Antibody Fv variants against a bacterial Acb2/Tad1 hairpin domain-containing protein

Target sequence: MENQNLSYGGKLVGLNNTPTGNELVYQFKKNVAAKIDTLNDLRATSESQEQKRLCSVAITELEGALLWAVKALTFDK

Starting Fv: VH: QVQLQESGPGLVKPSETLSLTCTVSGFSVSIYGLHWVRQAPGKGLEWLGVIWYIDVPDYNTPFTSRLTISVDTSKNQFSLKLSSVTAADTAVYYCARMAAGAFAHWGQGTLVTVSS VL: EIVLTQSPDFQSVTPKEKVTITCRASQSVGHRLHWYQQKPDQSPKLLIKHVSFLESGIPSRFSGSGSGTDFTLTINSLEAEDAATYYCQQSSSYPWTFGQGTKLEIK

The two are predicted to dock like this:
């Protein structure tokens, strides 16, 4: 079952699974989710298959970048 | 719990169309990129293609003229059709879900044999 | 398309030893390189994503390193259940491609 009240991007980045007490990580994930939502909205309304494909690639890249960003934000030292 | 399960005929005649369905649970087919990957007996893994969202397919170059990947959102399923098959298309076919470029969730795979 | 070449194709190994498998890309894939384990008659299992991010439930004896074109999967102390075929996969550029596989057997 999908989490209610989460946007597409919120579901994709796992916003509700962010450990409590790390506000910086949560806000970073929230911001990335918003950019993913922008790309998803463009993909949904585009009349160009190539534009839809570019949106999909961009979303994939943002997911990957988020892995590295969270590692940086949670770096101990 | 995320699950994917392939289904379809295990035997297909040469020149006919191979048709498989992947039934998913634990997530919506409209959220993730949904991929087909195959593996010929004793061989490595070959990526066939993806459908993004529900209507954005992208196919590996050798398959662009023969492959169709589609989604049925009402059944939470996506499917593969591969036309004009030969013995070279004999393989185990997997459906898989991608996140961040990696496949964390795979179906169990189904063997399709192309034989007269 | 990006060709991934693994080395070695096959290795017979002794339990408790360190095992190193390499994957070389024909052009840079950045950090978009992932590793899978496949046992006979099973689906591939994701071990490591994006070079070094260990997937949940995978033992810590597995690790990955590298960037660009040269990548390494390491098993620090081989267990008997690690006998399998290992694949690298890139997600930098369409089409997504896999390495040819490295088969590990127990001596």
């Amino acid at each position: 079952m999908e989490n209610q009240n989460l946007s597409y991007g919120g579901k994709l980045v796992g916003l509700n699974n962010t450990p409590t007490g790390n506000e910086l990580v949560y806000q970073f994930k929230k911001n990335v989710a918003a950019k993913i939502d922008t790309l998803n909205d463009l993909r949904a309304t585009s009349e160009s298959q190539e534009q839809k494909r570019l949106c999909s690639v961009a979303i994939t890249e943002l997911e990957g970048a988020l892995l590295w960003a969270v590692k940086a934000l949670t770096f101990d030292k | 719990q995320v699950q994917l399960q392939e289904s379809g005929p295990g035997l297909v005649k040469p020149s006919e169309t191979l048709s498989l369905t992947c039934t998913v649970s634990g997530f919506s087919v409209s959220i993730y990129g949904l991929h087909w990957v195959r593996q010929a007996p004793g061989k490595g893994l070959e990526w066939l293609g993806v459908i993004w969202y529900i209507d954005v397919p992208d196919y590996n170059t050798p398959f662009t003229s023969r492959l169709t990947i589609s989604v049925d959102t009402s059944k939470n399923q996506f499917s593969l059709k591969l036309s004009s098959v030969t013995a070279a298309d004999t393989a185990v076919y997997y459906c898989a879900r991608m996140a961040a470029g990696a496949f964390a969730h795979w179906g169990q795979g189904t063997l399709v044999t192309v034989s007269s | 398309e990006i060709v991934l070449t693994q080395s070695p194709d096959f290795q017979s190994v002794t339990p408790k030893e360190k095992v190193t498998i390499t994957c070389r890309a024909s052009q840079s894939v950045g950090h978009r390189l992932h590793w899978y384990q496949q046992k006979p008659d099973q689906s591939p299992k994701l071990l490591i994503k994006h070079v070094s991010f260990l997937e949940s439930g995978i033992p810590s004896r597995f690790s990955g390193s590298g960037s660009g074109t040269d990548f390494t999967l390491t098993i620090n102390s081989l267990e008997a259940e690690d006998a399998a075929t290992y694949y690298c996969q890139q997600s930098s550029s369409y089409p997504w491609t896999f390495g040819q596989g490295t088969k590990l057997e127990i001596k």

The site on this Acb2/Tad1 protein is helical. In the starting design, the heavy chain covers target Tyr8, Leu12, Arg43, Ala44, Lys52, Arg53, Ser56 and Glu63, while the light chain meets target Val57, Glu61 and a patch formed by Gly64, Leu67, Trp68 and Lys71.

Every structure and binding outcome here is computed, not measured. Numbering runs sequentially along each chain rather than by an antibody scheme. Each candidate is built on and compared with the template, meaning the best design so far.

The first candidate, heavy-chain A100K in CDR-H3, is a predicted loss. The alanine sits against target Glu63 and hydrogen bonds to it through its backbone, whereas the lysine version cannot be docked reliably. A positive charge beside a glutamate looks attractive, but there is probably no room for so long a side chain.

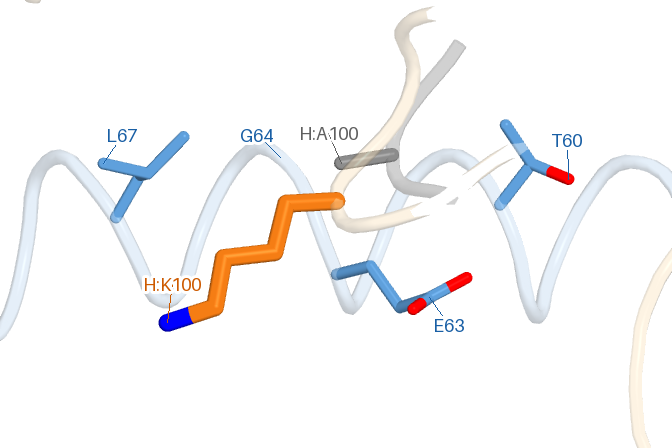
Heavy-chain A100K near target Thr60, Glu63, Gly64 and Leu67, with the old side chain gray, the new one orange and target residues blue. Only one of the repeated predictions is pictured each time, with dashes for its possible hydrogen bonds; only those that persist from model to model count as bonds in the text.

Heavy-chain A99K + light-chain S52V outperforms the template in silico. In CDR-H3, the alanine only grazes target Glu63, and the lysine grazes both Glu63 and Leu12. In CDR-L2, valine rests against target Trp68, which serine hardly reaches. Either charge complementarity or added hydrophobic contact could be responsible, since neither mutation is tested alone. Both enter the template.

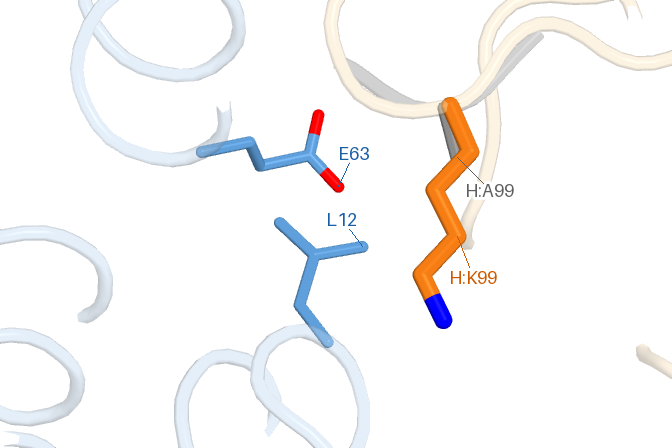
Heavy-chain A99K with target Leu12 and Glu63.

Heavy-chain I31V, in CDR-H1, leaves predicted binding about the same. Valine keeps the backbone hydrogen bond to target Tyr8 but gives up isoleucine's packing against Tyr8 and Leu12, which suggests that this packing contributes little. The template keeps isoleucine.

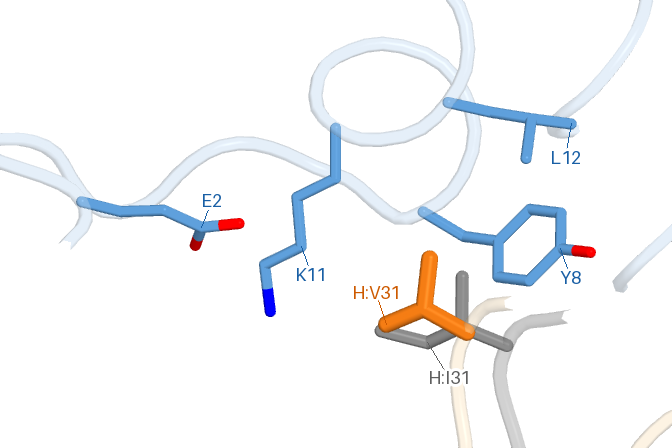
Heavy-chain I31V with target Tyr8, Lys11 and Leu12.

With light-chain H50N, the Fv is predicted to bind more weakly. This CDR-L2 histidine lies over target Gly64 and Leu67, while asparagine reaches only Leu67. A flat ring may better fill the space that a glycine leaves on a helix. The backbone hydrogen bond from heavy-chain Asp55 to target Gln49 also disappears.

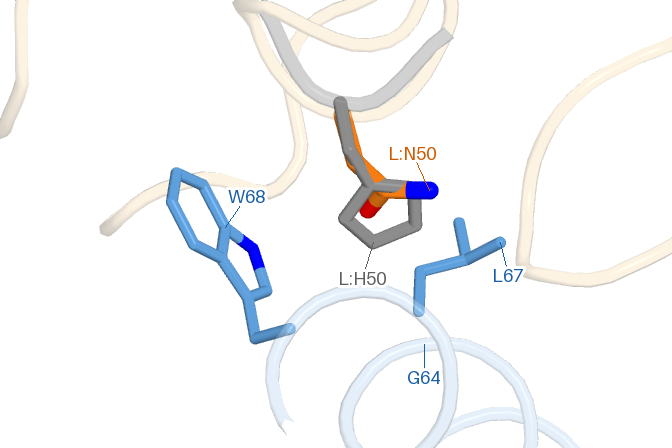
Light-chain H50N with target Gly64, Leu67 and Trp68.

Heavy-chain Y53D, in CDR-H2, is less likely to bind, by the model. Tyrosine leans on target Arg43 and Ala44, but aspartate makes no lasting contact, presumably being too short to exploit the arginine. Heavy-chain Asp55 also loses its salt bridge to target Lys52, and new contact between light-chain His50 and target Trp68 does not compensate.

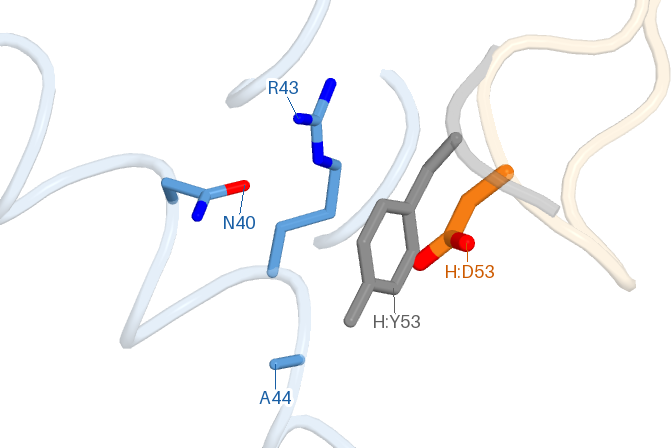
Heavy-chain Y53D with target Asn40, Arg43 and Ala44.

In CDR-H3, heavy-chain G101M underperforms in silico. Methionine packs against target Thr60, which glycine only brushes, yet the salt bridge between heavy-chain Asp55 and target Lys52 breaks. The added bulk may shift the docking, or the loop may need glycine's flexibility.

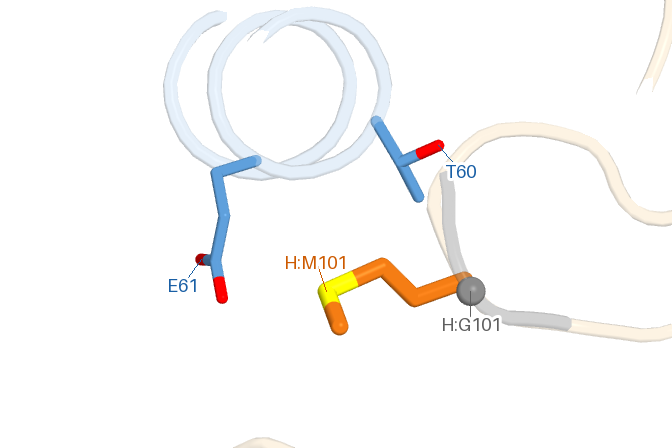
Heavy-chain G101M with target Thr60 and Glu61.

Heavy-chain W52R gives a predicted loss. Like the CDR-H2 tryptophan it replaces, arginine touches target Ser56, and it adds a hydrogen bond to Thr60. However, heavy-chain Tyr53 leaves target Ala44, and heavy-chain Asp55 loses its bonds to target Gln49 and Lys52. The rigid indole may help hold this loop in position.

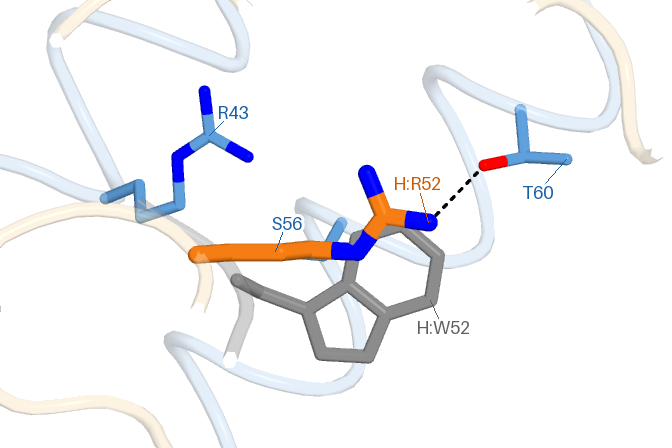
Heavy-chain W52R with target Arg43, Ser56 and Thr60.

Light-chain H31Y, in CDR-L1, is neutral in silico and is not carried forward. Histidine and tyrosine both lie against target Trp68, so either ring seems adequate.

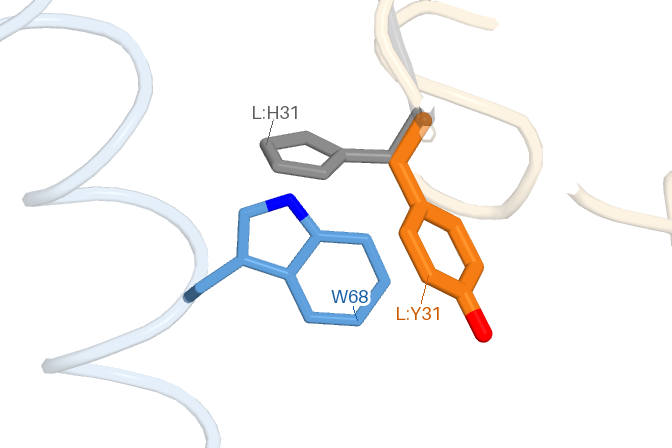
Light-chain H31Y with target Trp68.

The candidate carrying light-chain F53Y + Y94F is predicted to bind more weakly. In CDR-L2, phenylalanine spans target Leu67, Trp68 and Lys71, whereas tyrosine holds only Leu67. In CDR-L3, the mutation reduces faint contacts with target Arg53 and Val57 to Val57 alone. Light-chain His50 gains packing and a hydrogen bond with target Trp68, without offsetting a cost that could come from either mutation.

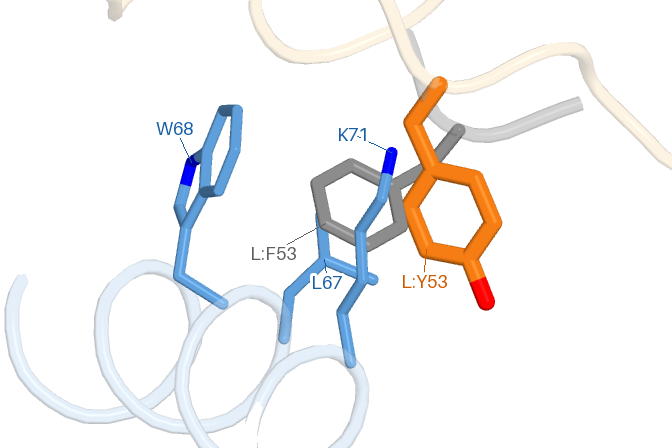
Light-chain F53Y with target Leu67, Trp68 and Lys71.

Heavy-chain S30L + light-chain F53Y produces a large predicted loss. The CDR-H1 serine only skims target Tyr8, while the phenylalanine covers the patch around target Trp68. The model finds no trustworthy arrangement for the double mutant, so contacts cannot show which change matters.

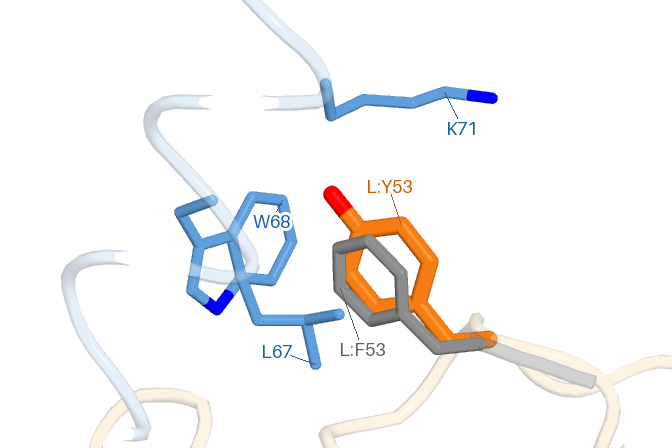
Light-chain F53Y, one mutation of the pair, with target Leu67, Trp68 and Lys71.

Heavy-chain G33V is more likely to bind, by the model, and joins the template. Neither residue at this CDR-H1 position holds a contact with the target. Instead, heavy-chain Ile31 now meets target Lys11, and heavy-chain Met98 meets target Thr60. The effect looks indirect, perhaps because valine stiffens the loop or supports its neighbours.

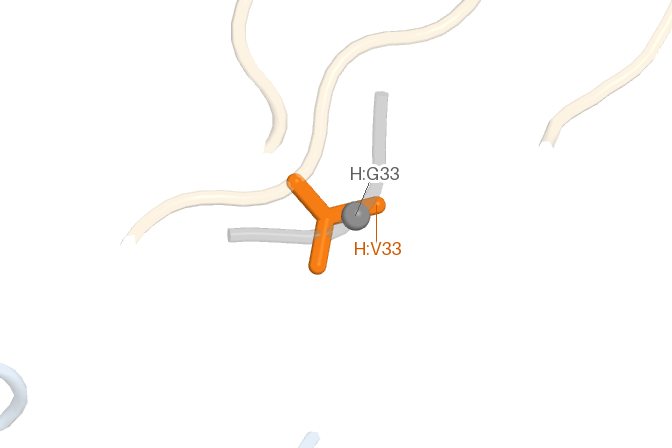
Heavy-chain G33V, with no target residue close enough to draw.

In CDR-H2, heavy-chain D55Q underperforms the template in silico. Aspartate makes a backbone hydrogen bond to target Gln49 and a salt bridge to Lys52, while glutamine offers just a hydrogen bond to Lys52. A longer, neutral amide appears to be only a partial substitute.

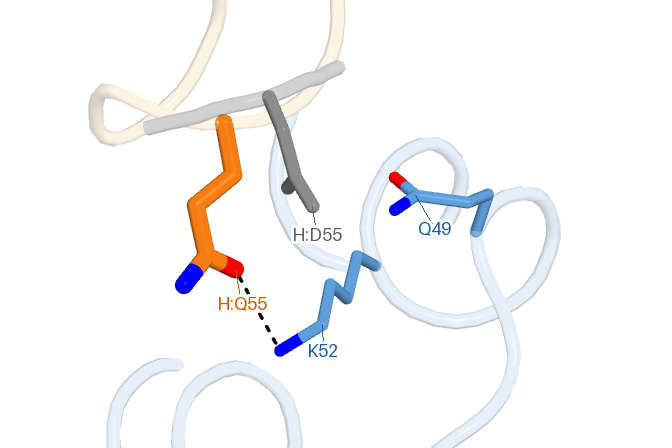
Heavy-chain D55Q with target Gln49 and Lys52.

Heavy-chain D55L, at the same position, is predicted to bind far more weakly. Leucine forms neither of aspartate's bonds and scarcely reaches target Gln49, and heavy-chain Tyr53 slips off target Ala44. The order of aspartate, glutamine, then leucine suggests that this spot favors polarity, ideally with a negative charge.

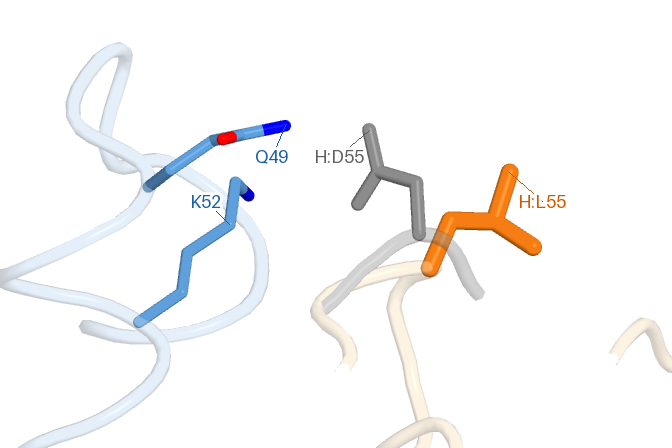
Heavy-chain D55L with target Gln49 and Lys52.

Heavy-chain I31L brings a predicted gain and becomes the template. Leucine keeps the packing and backbone hydrogen bond with target Tyr8, drops Lys11 and adds a backbone hydrogen bond to Arg43. Heavy-chain Tyr32 gains contact with target Tyr8, and heavy-chain Trp52 gains packing against target Arg53 and a backbone hydrogen bond to Ser56. In exchange, heavy-chain Asp55 loses its salt bridge to target Lys52, and heavy-chain Asp58 loses its packing and salt bridge with target Arg53. Moving the side chain's branch point apparently reseats the heavy chain well enough to outweigh those charge pairs.

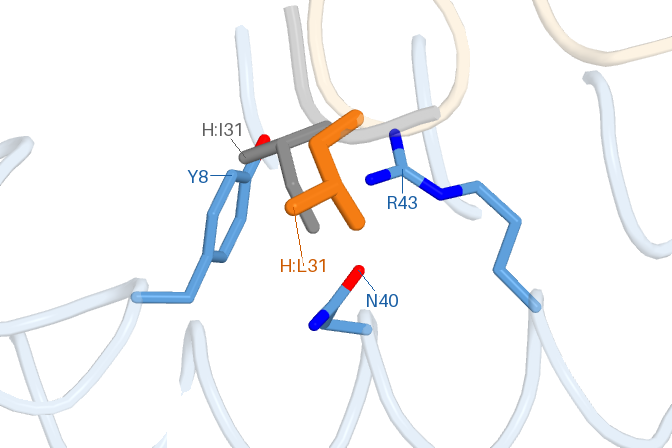
Heavy-chain I31L, with the old binder laid onto the new pose, near target Tyr8, Asn40 and Arg43.

On this template, heavy-chain Y53D is much less likely to bind, by the model. Tyrosine here lies along target Arg43 and Lys52, and aspartate trades that for a salt bridge to Lys52. Heavy-chain Leu31 loses its backbone hydrogen bonds to target Tyr8 and Arg43, and heavy-chain Tyr32 leaves target Tyr8. New packing of heavy-chain Leu31 against target Lys11 and Leu12, and of heavy-chain Asp58 against target Arg53, is no rescue. Aromatic surface seems more useful here than charge.

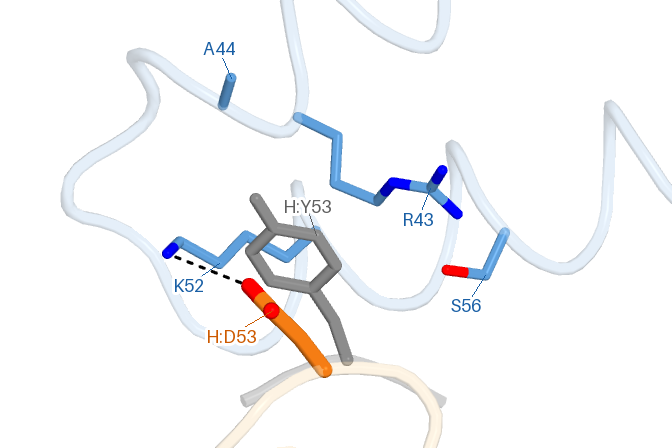
Heavy-chain Y53D with target Arg43, Ala44, Lys52 and Ser56.

Heavy-chain L31F + light-chain F53Y underperforms by a wide margin in silico. The new phenylalanine retains the contacts with target Tyr8 but not the backbone bond to Arg43, and heavy-chain Tyr32 comes away from target Tyr8. The new tyrosine still covers target Leu67, Trp68 and Lys71. The visible damage is therefore in CDR-H1, although neither mutation is isolated.

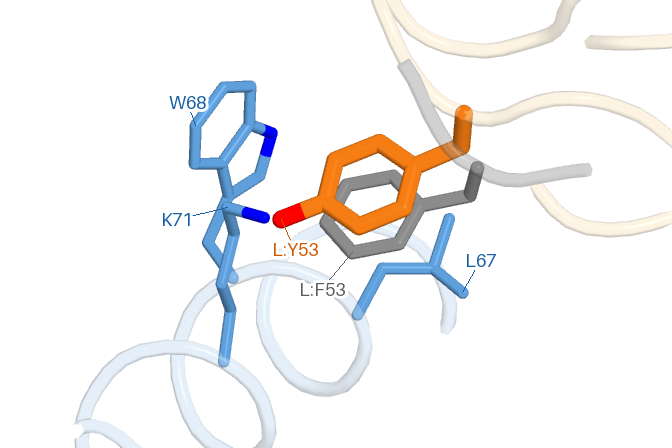
Light-chain F53Y beside target Leu67, Trp68 and Lys71.

For light-chain F53P, the result is a large predicted loss. No reliable complex emerges, so the reason is a guess: proline removes the aromatic ring covering target Leu67, Trp68 and Lys71, and may also distort CDR-L2.

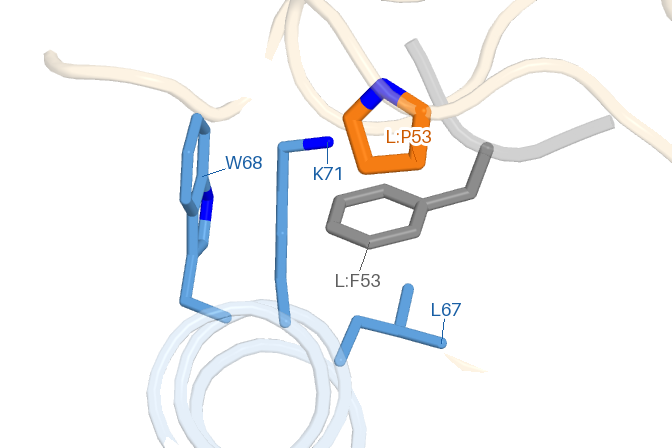
Light-chain F53P with target Leu67, Trp68 and Lys71.

The best design overall carries heavy-chain I31L + G33V + A99K and light-chain S52V. Its interface is confidently modelled, and it is predicted to bind far more tightly than the start.

Final Fv: VH: QVQLQESGPGLVKPSETLSLTCTVSGFSVSLYVLHWVRQAPGKGLEWLGVIWYIDVPDYNTPFTSRLTISVDTSKNQFSLKLSSVTAADTAVYYCARMKAGAFAHWGQGTLVTVSS VL: EIVLTQSPDFQSVTPKEKVTITCRASQSVGHRLHWYQQKPDQSPKLLIKHVVFLESGIPSRFSGSGSGTDFTLTINSLEAEDAATYYCQQSSSYPWTFGQGTKLEIK

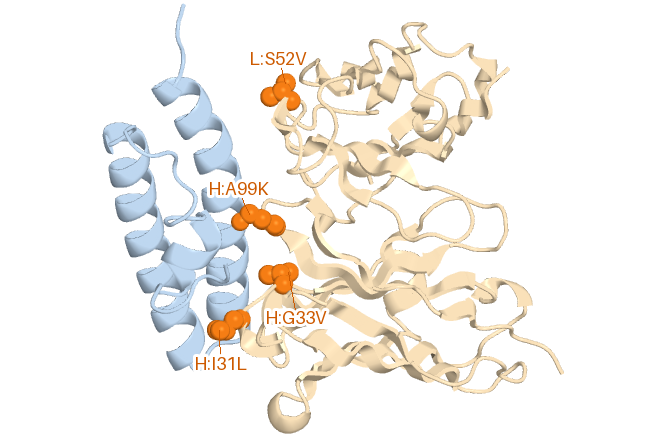
The final complex, with the target pale blue, the binder pale orange and side chains that differ from the start as orange spheres.

Against this target, the predictions favor rings laid across the helices: heavy-chain Trp52 over target Arg53, Ser56 and Val57, heavy-chain Tyr53 along target Arg43 and Lys52, and light-chain His50 and Phe53 around target Leu67 and Trp68. That tryptophan also accepts light-chain Val52, and either histidine or tyrosine at light-chain position 31.

On the heavy chain, they favor leucine at 31, with backbone bonds to target Tyr8 and Arg43, valine at 33 as a likely support, and aspartate at 55 near target Gln49. Heavy-chain Lys99 ends up pairing with target Glu63 and bonding to the backbone of target Leu12, while heavy-chain Ala100 and Gly101 seem best left small.

The predictions disfavor swapping the central rings for charged or small residues, or putting a hydrophobe at heavy-chain position 55. Light-chain Tyr53 is also suspect, though it is never tested alone. A new salt bridge or hydrogen bond is a poor trade in these models when the surrounding loops lose their fit.